The starting design was an 80-residue minibinder that lay with its second and fourth helices against the target, a SUF system NifU family Fe-S cluster assembly protein from Roseimicrobium (possibly a single domain of it). All structures and binding effects described here were computed, and none was measured.

Target sequence: MLTPEVCEAVLRDHYRNPRHRGVCEGALQREKVENPACGDVVTLTLCLSSEPEPAITCARFEGAGCAASQAGASLVLSMVQGLKTEEASRLLDRFCEVMTSGSADPEAHHEEFGDAGALLSLARFPARVVCATLAAQLLRAVLAEQG

Starting binder sequence: REEAFAEIRKAFEELGIEFDADMRIFLMFEFDAAEQAMDVDEALERFLDFIRENAEAFKSGDFDEISRLASRLQRELRAQ

Structure prediction before any mutation:
Amino acid sequence: MLTPEVCEAVLRDHYRNPRHRGVCEGALQREKVENPACGDVVTLTLCLSSEPEPAITCARFEGAGCAASQAGASLVLSMVQGLKTEEASRLLDRFCEVMTSGSADPEAHHEEFGDAGALLSLARFPARVVCATLAAQLLRAVLAEQG
Amino acid sequence: REEAFAEIRKAFEELGIEFDADMRIFLMFEFDAAEQAMDVDEALERFLDFIRENAEAFKSGDFDEISRLASRLQRELRAQ
């Protein structure tokens, strides 16, 4: 359940204790994005399993940024770990669509996004949406280049 | 932290502004940003000033403007 109290706890946990921080050892891809509005920077490294249906075996982030970008990266990378790239791309496209819609109810999307649905609490605040989706936008762009 | 947010809620009440769950979560992120730049008492004072100086945006629910103002505040805090 993503009640408001649970959303707050999930978000605070992920920006204070971010998951998947670091660099994927042996990664061939290292991508970077900067949020010009607040100067946030996210760098991703990514490892994929073998074709024909590659899966994300490692996805990690580094960077300096606001709490919203840290929580966003932590939750989004947790959401896509182990998924086939095609599934991850669809999920990321959907997540970014809902986040940029202007308003969204975390409870309505809990089955769809898991704990990453807590980020939807920020959908009404455009500058925070940019921060919260920084890693998701970078990852979806990287995955689109793979396909 | 709960004490800081009790003061923030009180400021919203004094200004006649609704303090819903989305606003609380938004302000949690903004307050934590201020707290990274200064001690908690100074952060609270700065944050209360921010709310009071921009009360019209909060009252009208102009979330685009609130977001722009918050981003400006974060940039100012980072420049210190």

On helix 2, binder Phe29 sat in a largely nonpolar pocket formed by target Leu11, Tyr15, Ala67, Ala68, Ala71 and Leu122. Binder Met23, Phe26 and Phe63 gathered around target Phe125. Salt bridges bordered these patches, joining binder Asp20 and Asp22 to target Arg124, binder Arg24 to target Glu8, and binder Glu30 to target Arg128. Near the end of helix 4, binder Arg78 reached target Cys38 and Asp40.

The first candidate had glutamate in place of Asp64, a helix 4 residue that grazed target Pro126. The modelled interaction was essentially unchanged. The longer side chain did rest against the proline, apparently to little benefit, and the starting design remained the running best.

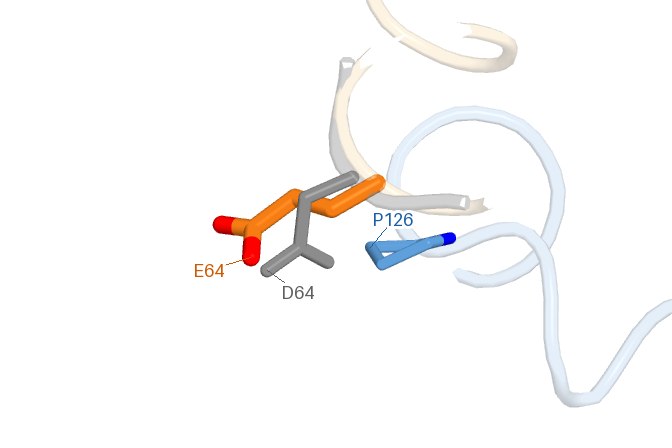
Glutamate in place of binder Asp64 near target Pro126, with the old side chain gray, the new one orange and target residues blue. Only one of the repeated predictions is pictured each time, with dashes for its possible hydrogen bonds; a bond that most other predictions lack is treated as absent in the text.

The next candidate put arginine in place of Met28, which lay against target Glu8 and Arg12, and leucine in place of Phe63, which lay against target Arg124 and Phe125. Again the modelled interaction held steady, and neither replacement was kept. Leu63 preserved the old contacts. Arg28 formed a salt bridge with target Glu8 but also approached target Arg12, so attraction and repulsion may have cancelled.

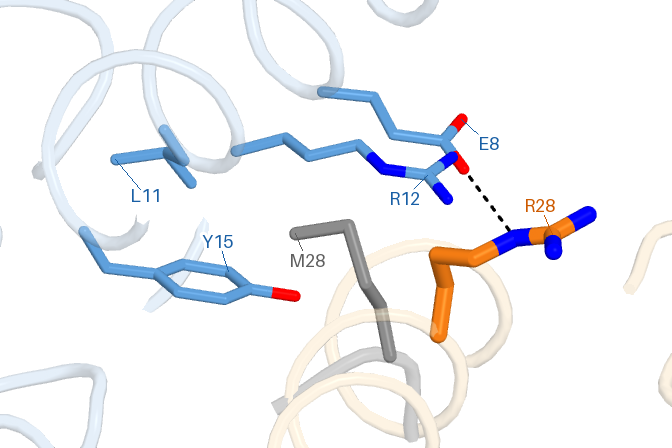
Arginine in place of binder Met28, with target Glu8, Leu11, Arg12 and Tyr15.

Aspartate in place of Met23, tyrosine in place of both Phe63 and Ser67, and aspartate in place of Ser71 came together. The first three original residues all touched target Phe125, while Ser71 hydrogen-bonded to target Arg128. The modelled interaction became far weaker. No reliable bound arrangement emerged, leaving no contacts to inspect. A new charge and extra bulk may have disrupted the packing around target Phe125.

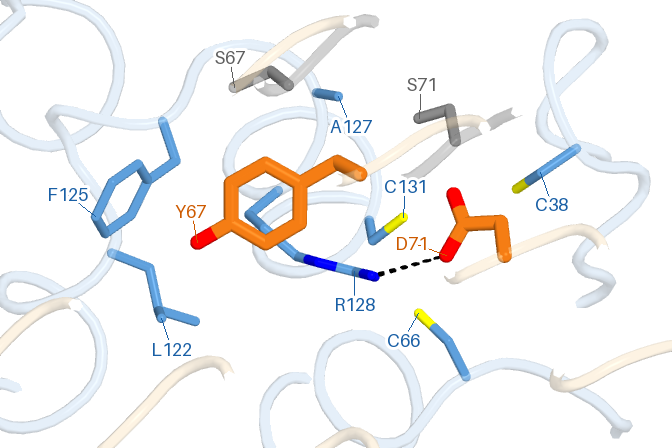
Tyrosine in place of binder Ser67 and aspartate in place of Ser71, near target Phe125, Ala127 and Arg128.

Another candidate combined threonine in place of Asp22, a salt-bridge partner of target Arg124, with aspartate in place of Ser71, the hydrogen-bond partner of target Arg128. This weakened the modelled interaction. Asp71 gained a salt bridge to that arginine, but Thr22 touched target Phe125 instead of Arg124. Binder Asp20 also lost its bridge to target Arg124, and binder Asp32 its hydrogen bond to target Tyr15. Together, the losses probably outweighed the gain.

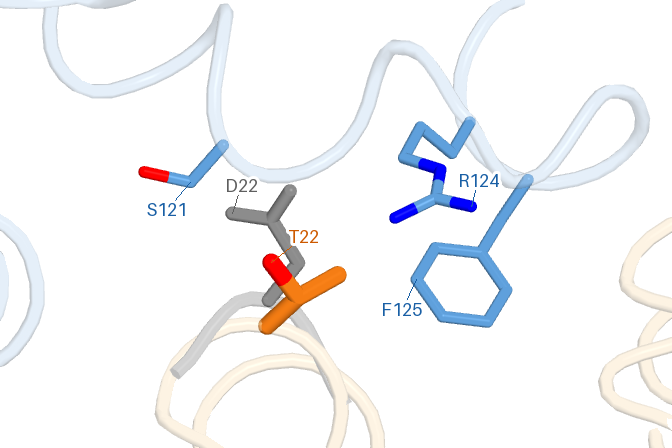
Threonine in place of binder Asp22, with target Ser121, Arg124 and Phe125.

Alanine in place of Met28, which spanned target Glu8 and Arg12, was paired with lysine in place of Ser71, beside target Arg128. The modelled interaction came out weaker. Ala28 reached only the glutamate. Lys71 touched target Cys38 and Cys131 but brought a positive charge close to target Arg128. Lost packing, repulsion or both could have been responsible.

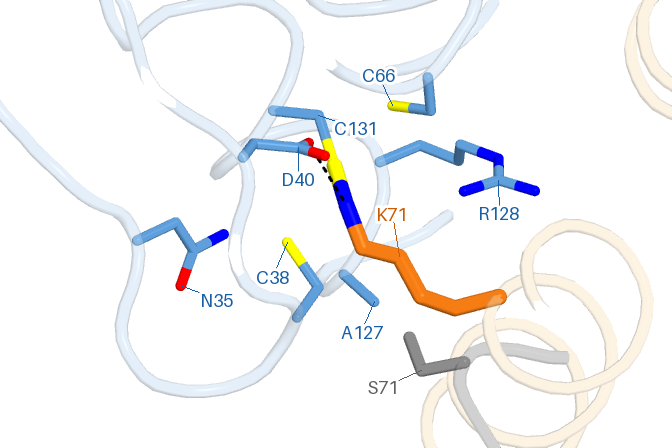
Lysine in place of binder Ser71, near target Cys38, Arg128 and Cys131.

Then came glutamate in place of Asp32, which touched and hydrogen-bonded to target Tyr15, with asparagine in place of Ser71, which bonded to target Arg128. The modelled interaction grew stronger, and this candidate became the running best. Glu32 gave up the hydrogen bond but lay against target Tyr15 and Ala67 and formed a salt bridge with target Arg16. Asn71 kept the bond to target Arg128. Glutamate's longer reach was a plausible cause, although neither replacement was tested alone.

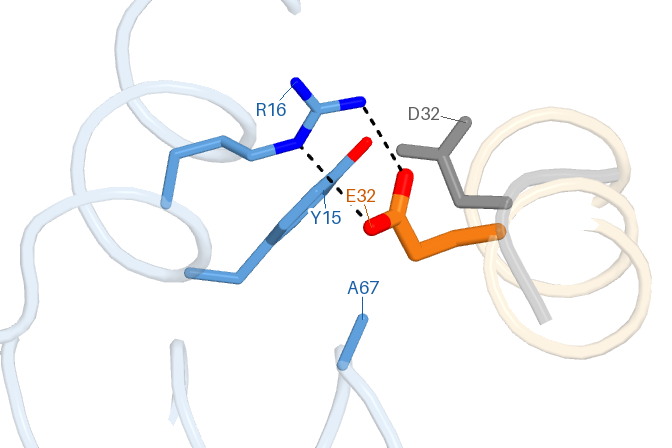
Glutamate in place of binder Asp32, with target Tyr15, Arg16 and Ala67.

Serine in place of Asp22 altered a residue that both touched target Arg124 and paired with its charge. The modelled interaction hardly moved, so aspartate stayed. Ser22 hydrogen-bonded to the same arginine, suggesting that a neutral polar partner could serve here.

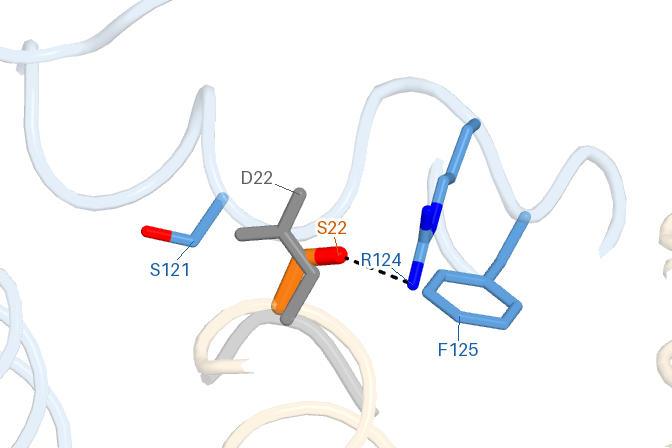
Serine in place of binder Asp22, with target Ser121, Arg124 and Phe125.

The following candidate had tyrosine in place of Phe29, in the nonpolar pocket, and glycine in place of Glu32, the partner of target Arg16. It also had tyrosine in place of Phe63, beside target Arg124 and Phe125, and threonine in place of Ser67, beside target Ala127. The modelled interaction weakened sharply. Tyr29 hydrogen-bonded to the backbone of target Leu11, Tyr63 bonded to target Arg124, and Thr67 still touched target Ala127. Gly32, however, lost the salt bridge and scarcely reached target Tyr15. That loss, glycine's tendency to loosen a helix and the cost of burying a hydroxyl may all have contributed.

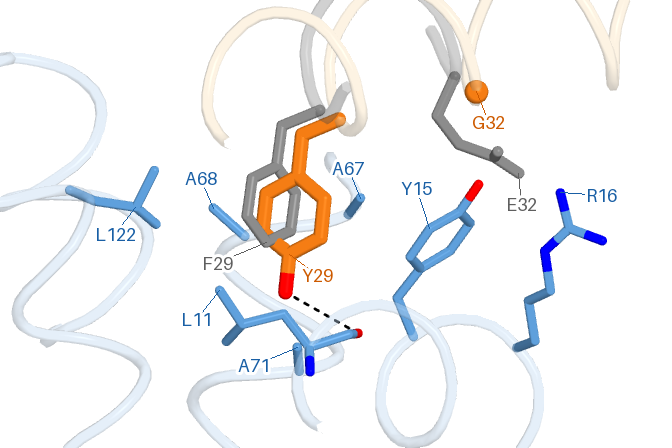
Tyrosine in place of binder Phe29 and glycine in place of Glu32, near target Leu11, Tyr15, Arg16 and Leu122.

Isoleucine in place of Met23, against target Phe125, was tried with leucine in place of the pocket residue Phe29. With them came threonine in place of Ala33, which had no lasting target contact, and alanine in place of Asp64, at the edge of target Pro126. The modelled interaction became much stronger, and all four replacements entered the running best.

Leu29 still touched target Leu11, Ala67, Ala68 and Leu122, though no longer Tyr15 or Ala71. Thr33 met target Cys66 and hydrogen-bonded to the backbone of target Ala67, while the unchanged binder Gln36 gained bonds to target Tyr15 and the backbone of target Gly65. Ala64 settled against target Pro126. Ile23 only brushed target Phe125, and binder Arg78 lost its bridge to target Asp40. The smaller pocket residue may have let helix 2 seat more closely and make its new bonds, but no single replacement could be credited.

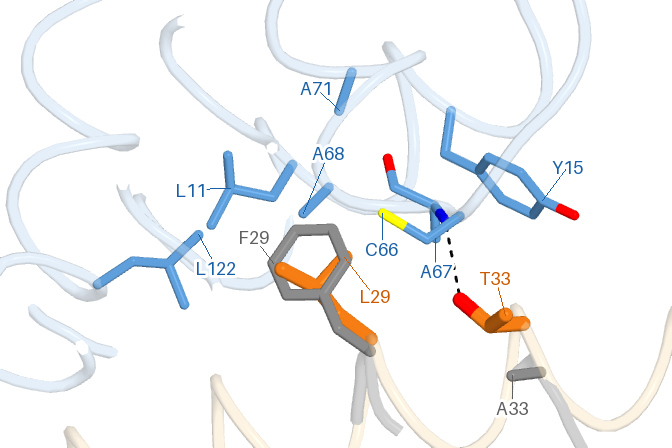
Leucine in place of binder Phe29 and threonine in place of Ala33, near target Leu11, Cys66, Ala67, Ala68 and Leu122.

Arginine in place of Asp22, the partner of target Arg124, was combined with glutamate in place of Met28, which rested on target Glu8 and Arg12. A weaker modelled interaction resulted. Arg22 found the backbone of target Ala104 but sat near target Arg124, and Glu28 sat near target Glu8. Both replacements thus brought like charges together, a likely source of the decline.

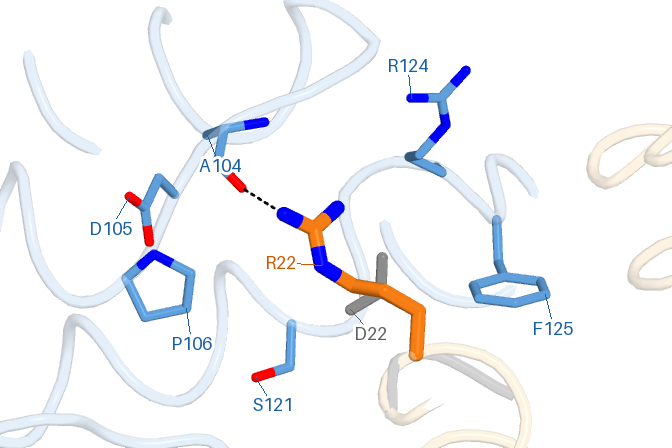
Arginine in place of binder Asp22, near target Ala104, Arg124 and Phe125.

Phenylalanine in place of Arg78 changed the side chain that hydrogen-bonded to the backbone of target Cys38. The modelled interaction got weaker. Phe78 found no steady partner, and binder Arg75 lost its bond to the backbone of target Ala37, although binder Asn71 gained contact with this loop. The exposed backbone probably suited a hydrogen-bond donor better than a nonpolar ring.

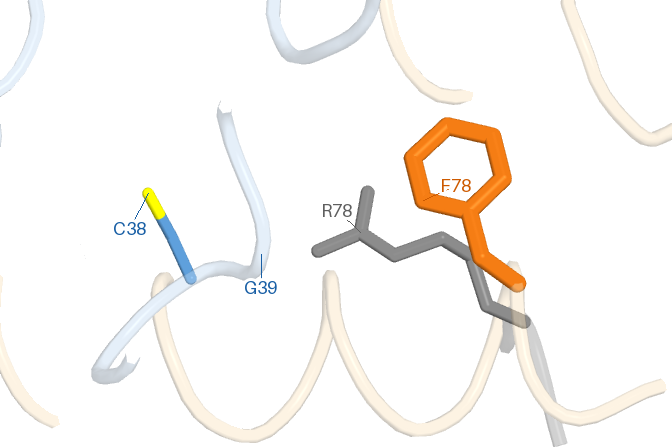
Phenylalanine in place of binder Arg78, with target Cys38 and Gly39.

Serine in place of Asp39 altered a binder loop residue with no steady target contact. The modelled interaction strengthened, making this candidate the running best. Ser39 made no steady contact either, so the contacts did not explain the gain.

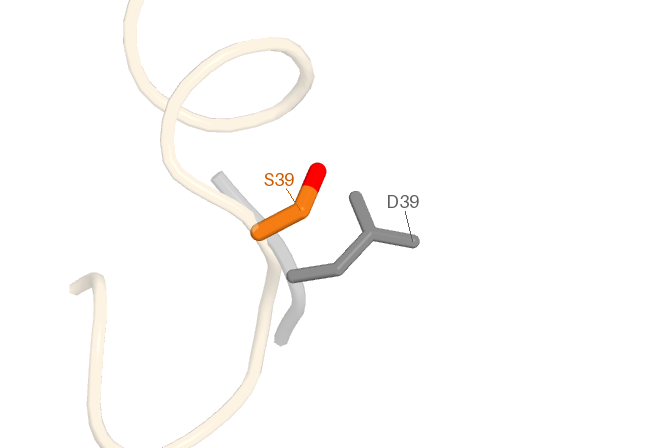
Serine in place of binder Asp39, with no target residue close enough to be drawn.

Methionine in place of Phe5 and leucine in place of Ile17 changed positions without lasting target contacts. The same candidate had proline in place of Asp22, paired with target Arg124, and threonine in place of Ile23, which skimmed target Phe125. The modelled interaction stayed about level, and the running best stood. Met5 and Leu17 remained out of contact. Pro22 lay against target Arg124 and Thr23 hydrogen-bonded to it, perhaps making up for the missing salt bridge.

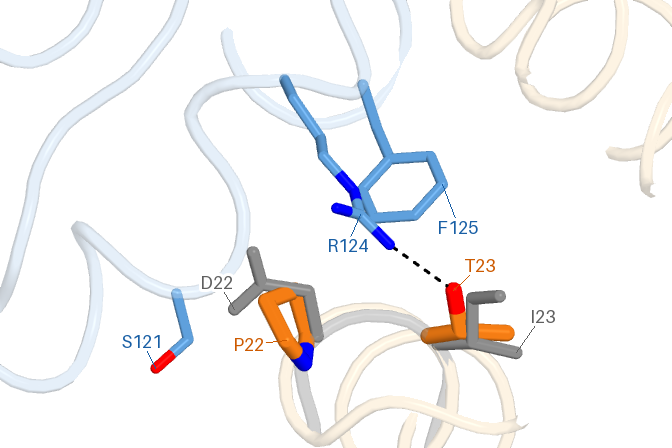
Proline in place of binder Asp22 and threonine in place of Ile23, with target Ser121, Arg124 and Phe125.

Glutamine in place of Arg24, the salt-bridge partner of target Glu8, came with isoleucine in place of Arg78, which bonded to the backbone of target Cys38. The modelled interaction was much weaker. Gln24 offered the glutamate only a hydrogen bond, and Ile78 touched target Gly65 without bonding to the Cys38 loop. Giving up polar anchors at both ends of the interface may explain the size of the drop.

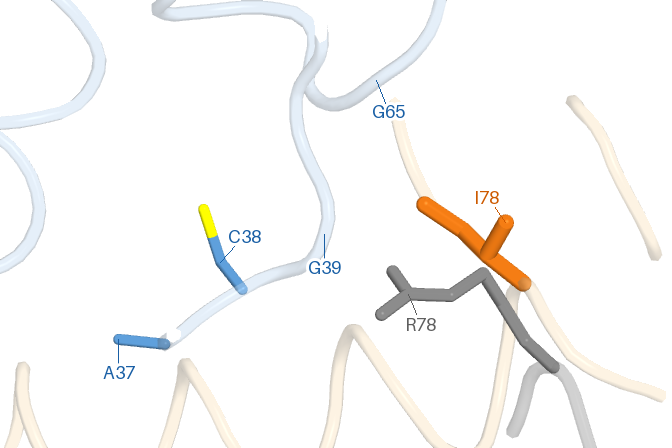
Isoleucine in place of binder Arg78, with target Ala37, Cys38, Gly39 and Gly65.

A further candidate had isoleucine in place of the pocket residue Leu29 and glutamine in place of Glu35, which made no steady contact. It added isoleucine in place of Arg68 and glutamine in place of Ala70, residues that grazed target Ala127 and Arg128 respectively. Here the modelled interaction weakened greatly. Ile29 no longer reached target Leu11, and the other new side chains touched the target little or not at all. Binder Ala64 and Ser67 also lost contact with target Pro126 and Phe125 respectively. Isoleucine branches closer to the backbone than leucine and may have fitted the pocket poorly, though its effect was not isolated.

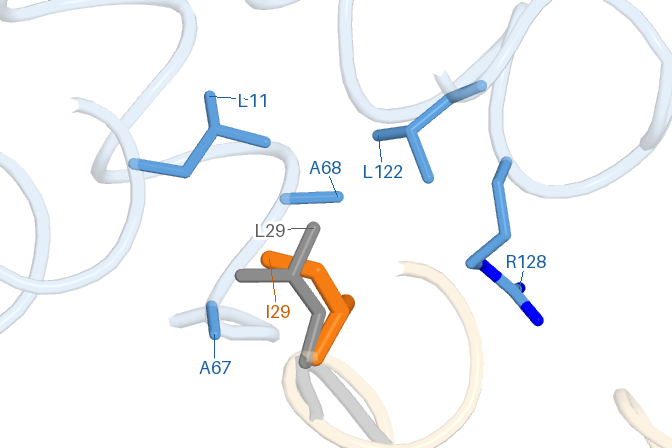
Isoleucine in place of binder Leu29, with target Leu11, Ala67, Ala68, Leu122 and Arg128.

Arginine in place of Asp20, a loop residue bridged to target Arg124, was tested with leucine in place of Arg78, the donor to the backbone of target Cys38. The modelled interaction lost strength. Arg20 set its positive charge near target Arg124, and Leu78 had no steady contact. Binder Gln74 picked up a bond to the backbone of target Cys38, apparently without offsetting these changes.

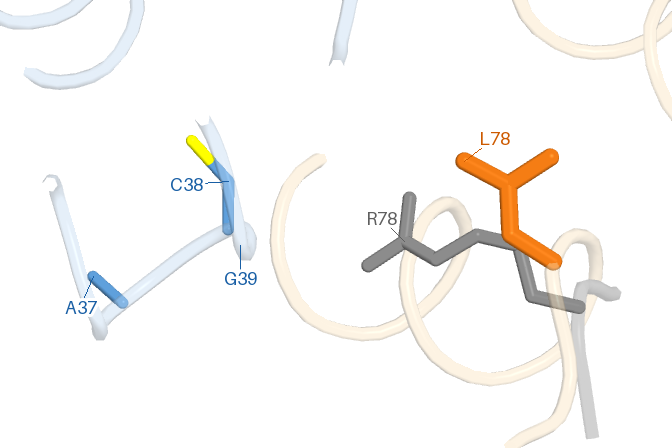
Leucine in place of binder Arg78, with target Ala37, Cys38 and Gly39.

The best design overall was the candidate that introduced Ser39, which also carried Ile23, Leu29, Glu32, Thr33, Ala64 and Asn71. Its modelled interaction was far stronger than that of the starting design, and its interface was predicted with confidence.

Final binder sequence: REEAFAEIRKAFEELGIEFDADIRIFLMLEFETAEQAMSVDEALERFLDFIRENAEAFKSGDFAEISRLANRLQRELRAQ

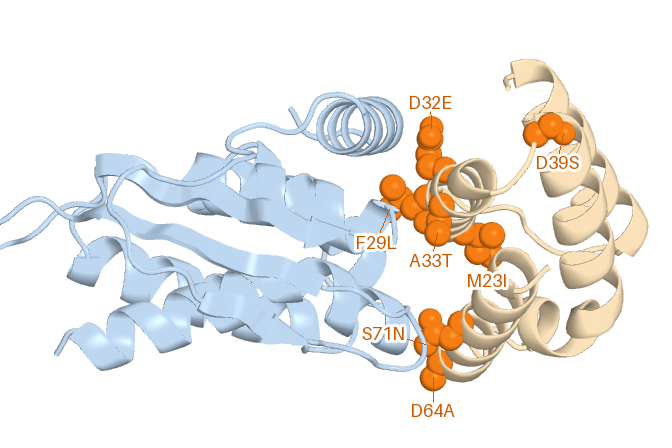
The whole final complex, with the target pale blue, the binder pale orange and side chains that differ from the start shown as orange spheres.

For this target, the predictions favored a nonpolar center with a well-matched polar rim. At the center, binder Leu29 filled the pocket lined by target Leu11, Ala67, Ala68 and Leu122, while binder Phe26 and Phe63 covered target Phe125, with small residues nearby at binder positions 64 and 67. Binder Thr33 and Gln36 supplied hydrogen bonds to the target backbone, and a neutral polar residue at binder position 71 suited target Arg128.

Around the rim, the predictions favored acidic binder residues at positions 20 and 30, facing target Arg124 and Arg128, and glutamate at 32, which reached target Arg12 and Arg16 in the final design. They also favored arginine at binder position 24, opposite target Glu8, and at 78, beside the backbone of target Cys38. Binder position 22 tolerated serine as well as aspartate, and serine was preferred to aspartate at 39 for no visible reason.

The clearest things to avoid were a nonpolar residue at binder position 78 and new like charges facing target Glu8, Arg124 or Arg128. Tyrosine or isoleucine at binder position 29, glycine at 32 and tyrosines around target Phe125 also appeared in candidates with much weaker modelled interactions, though always alongside other replacements.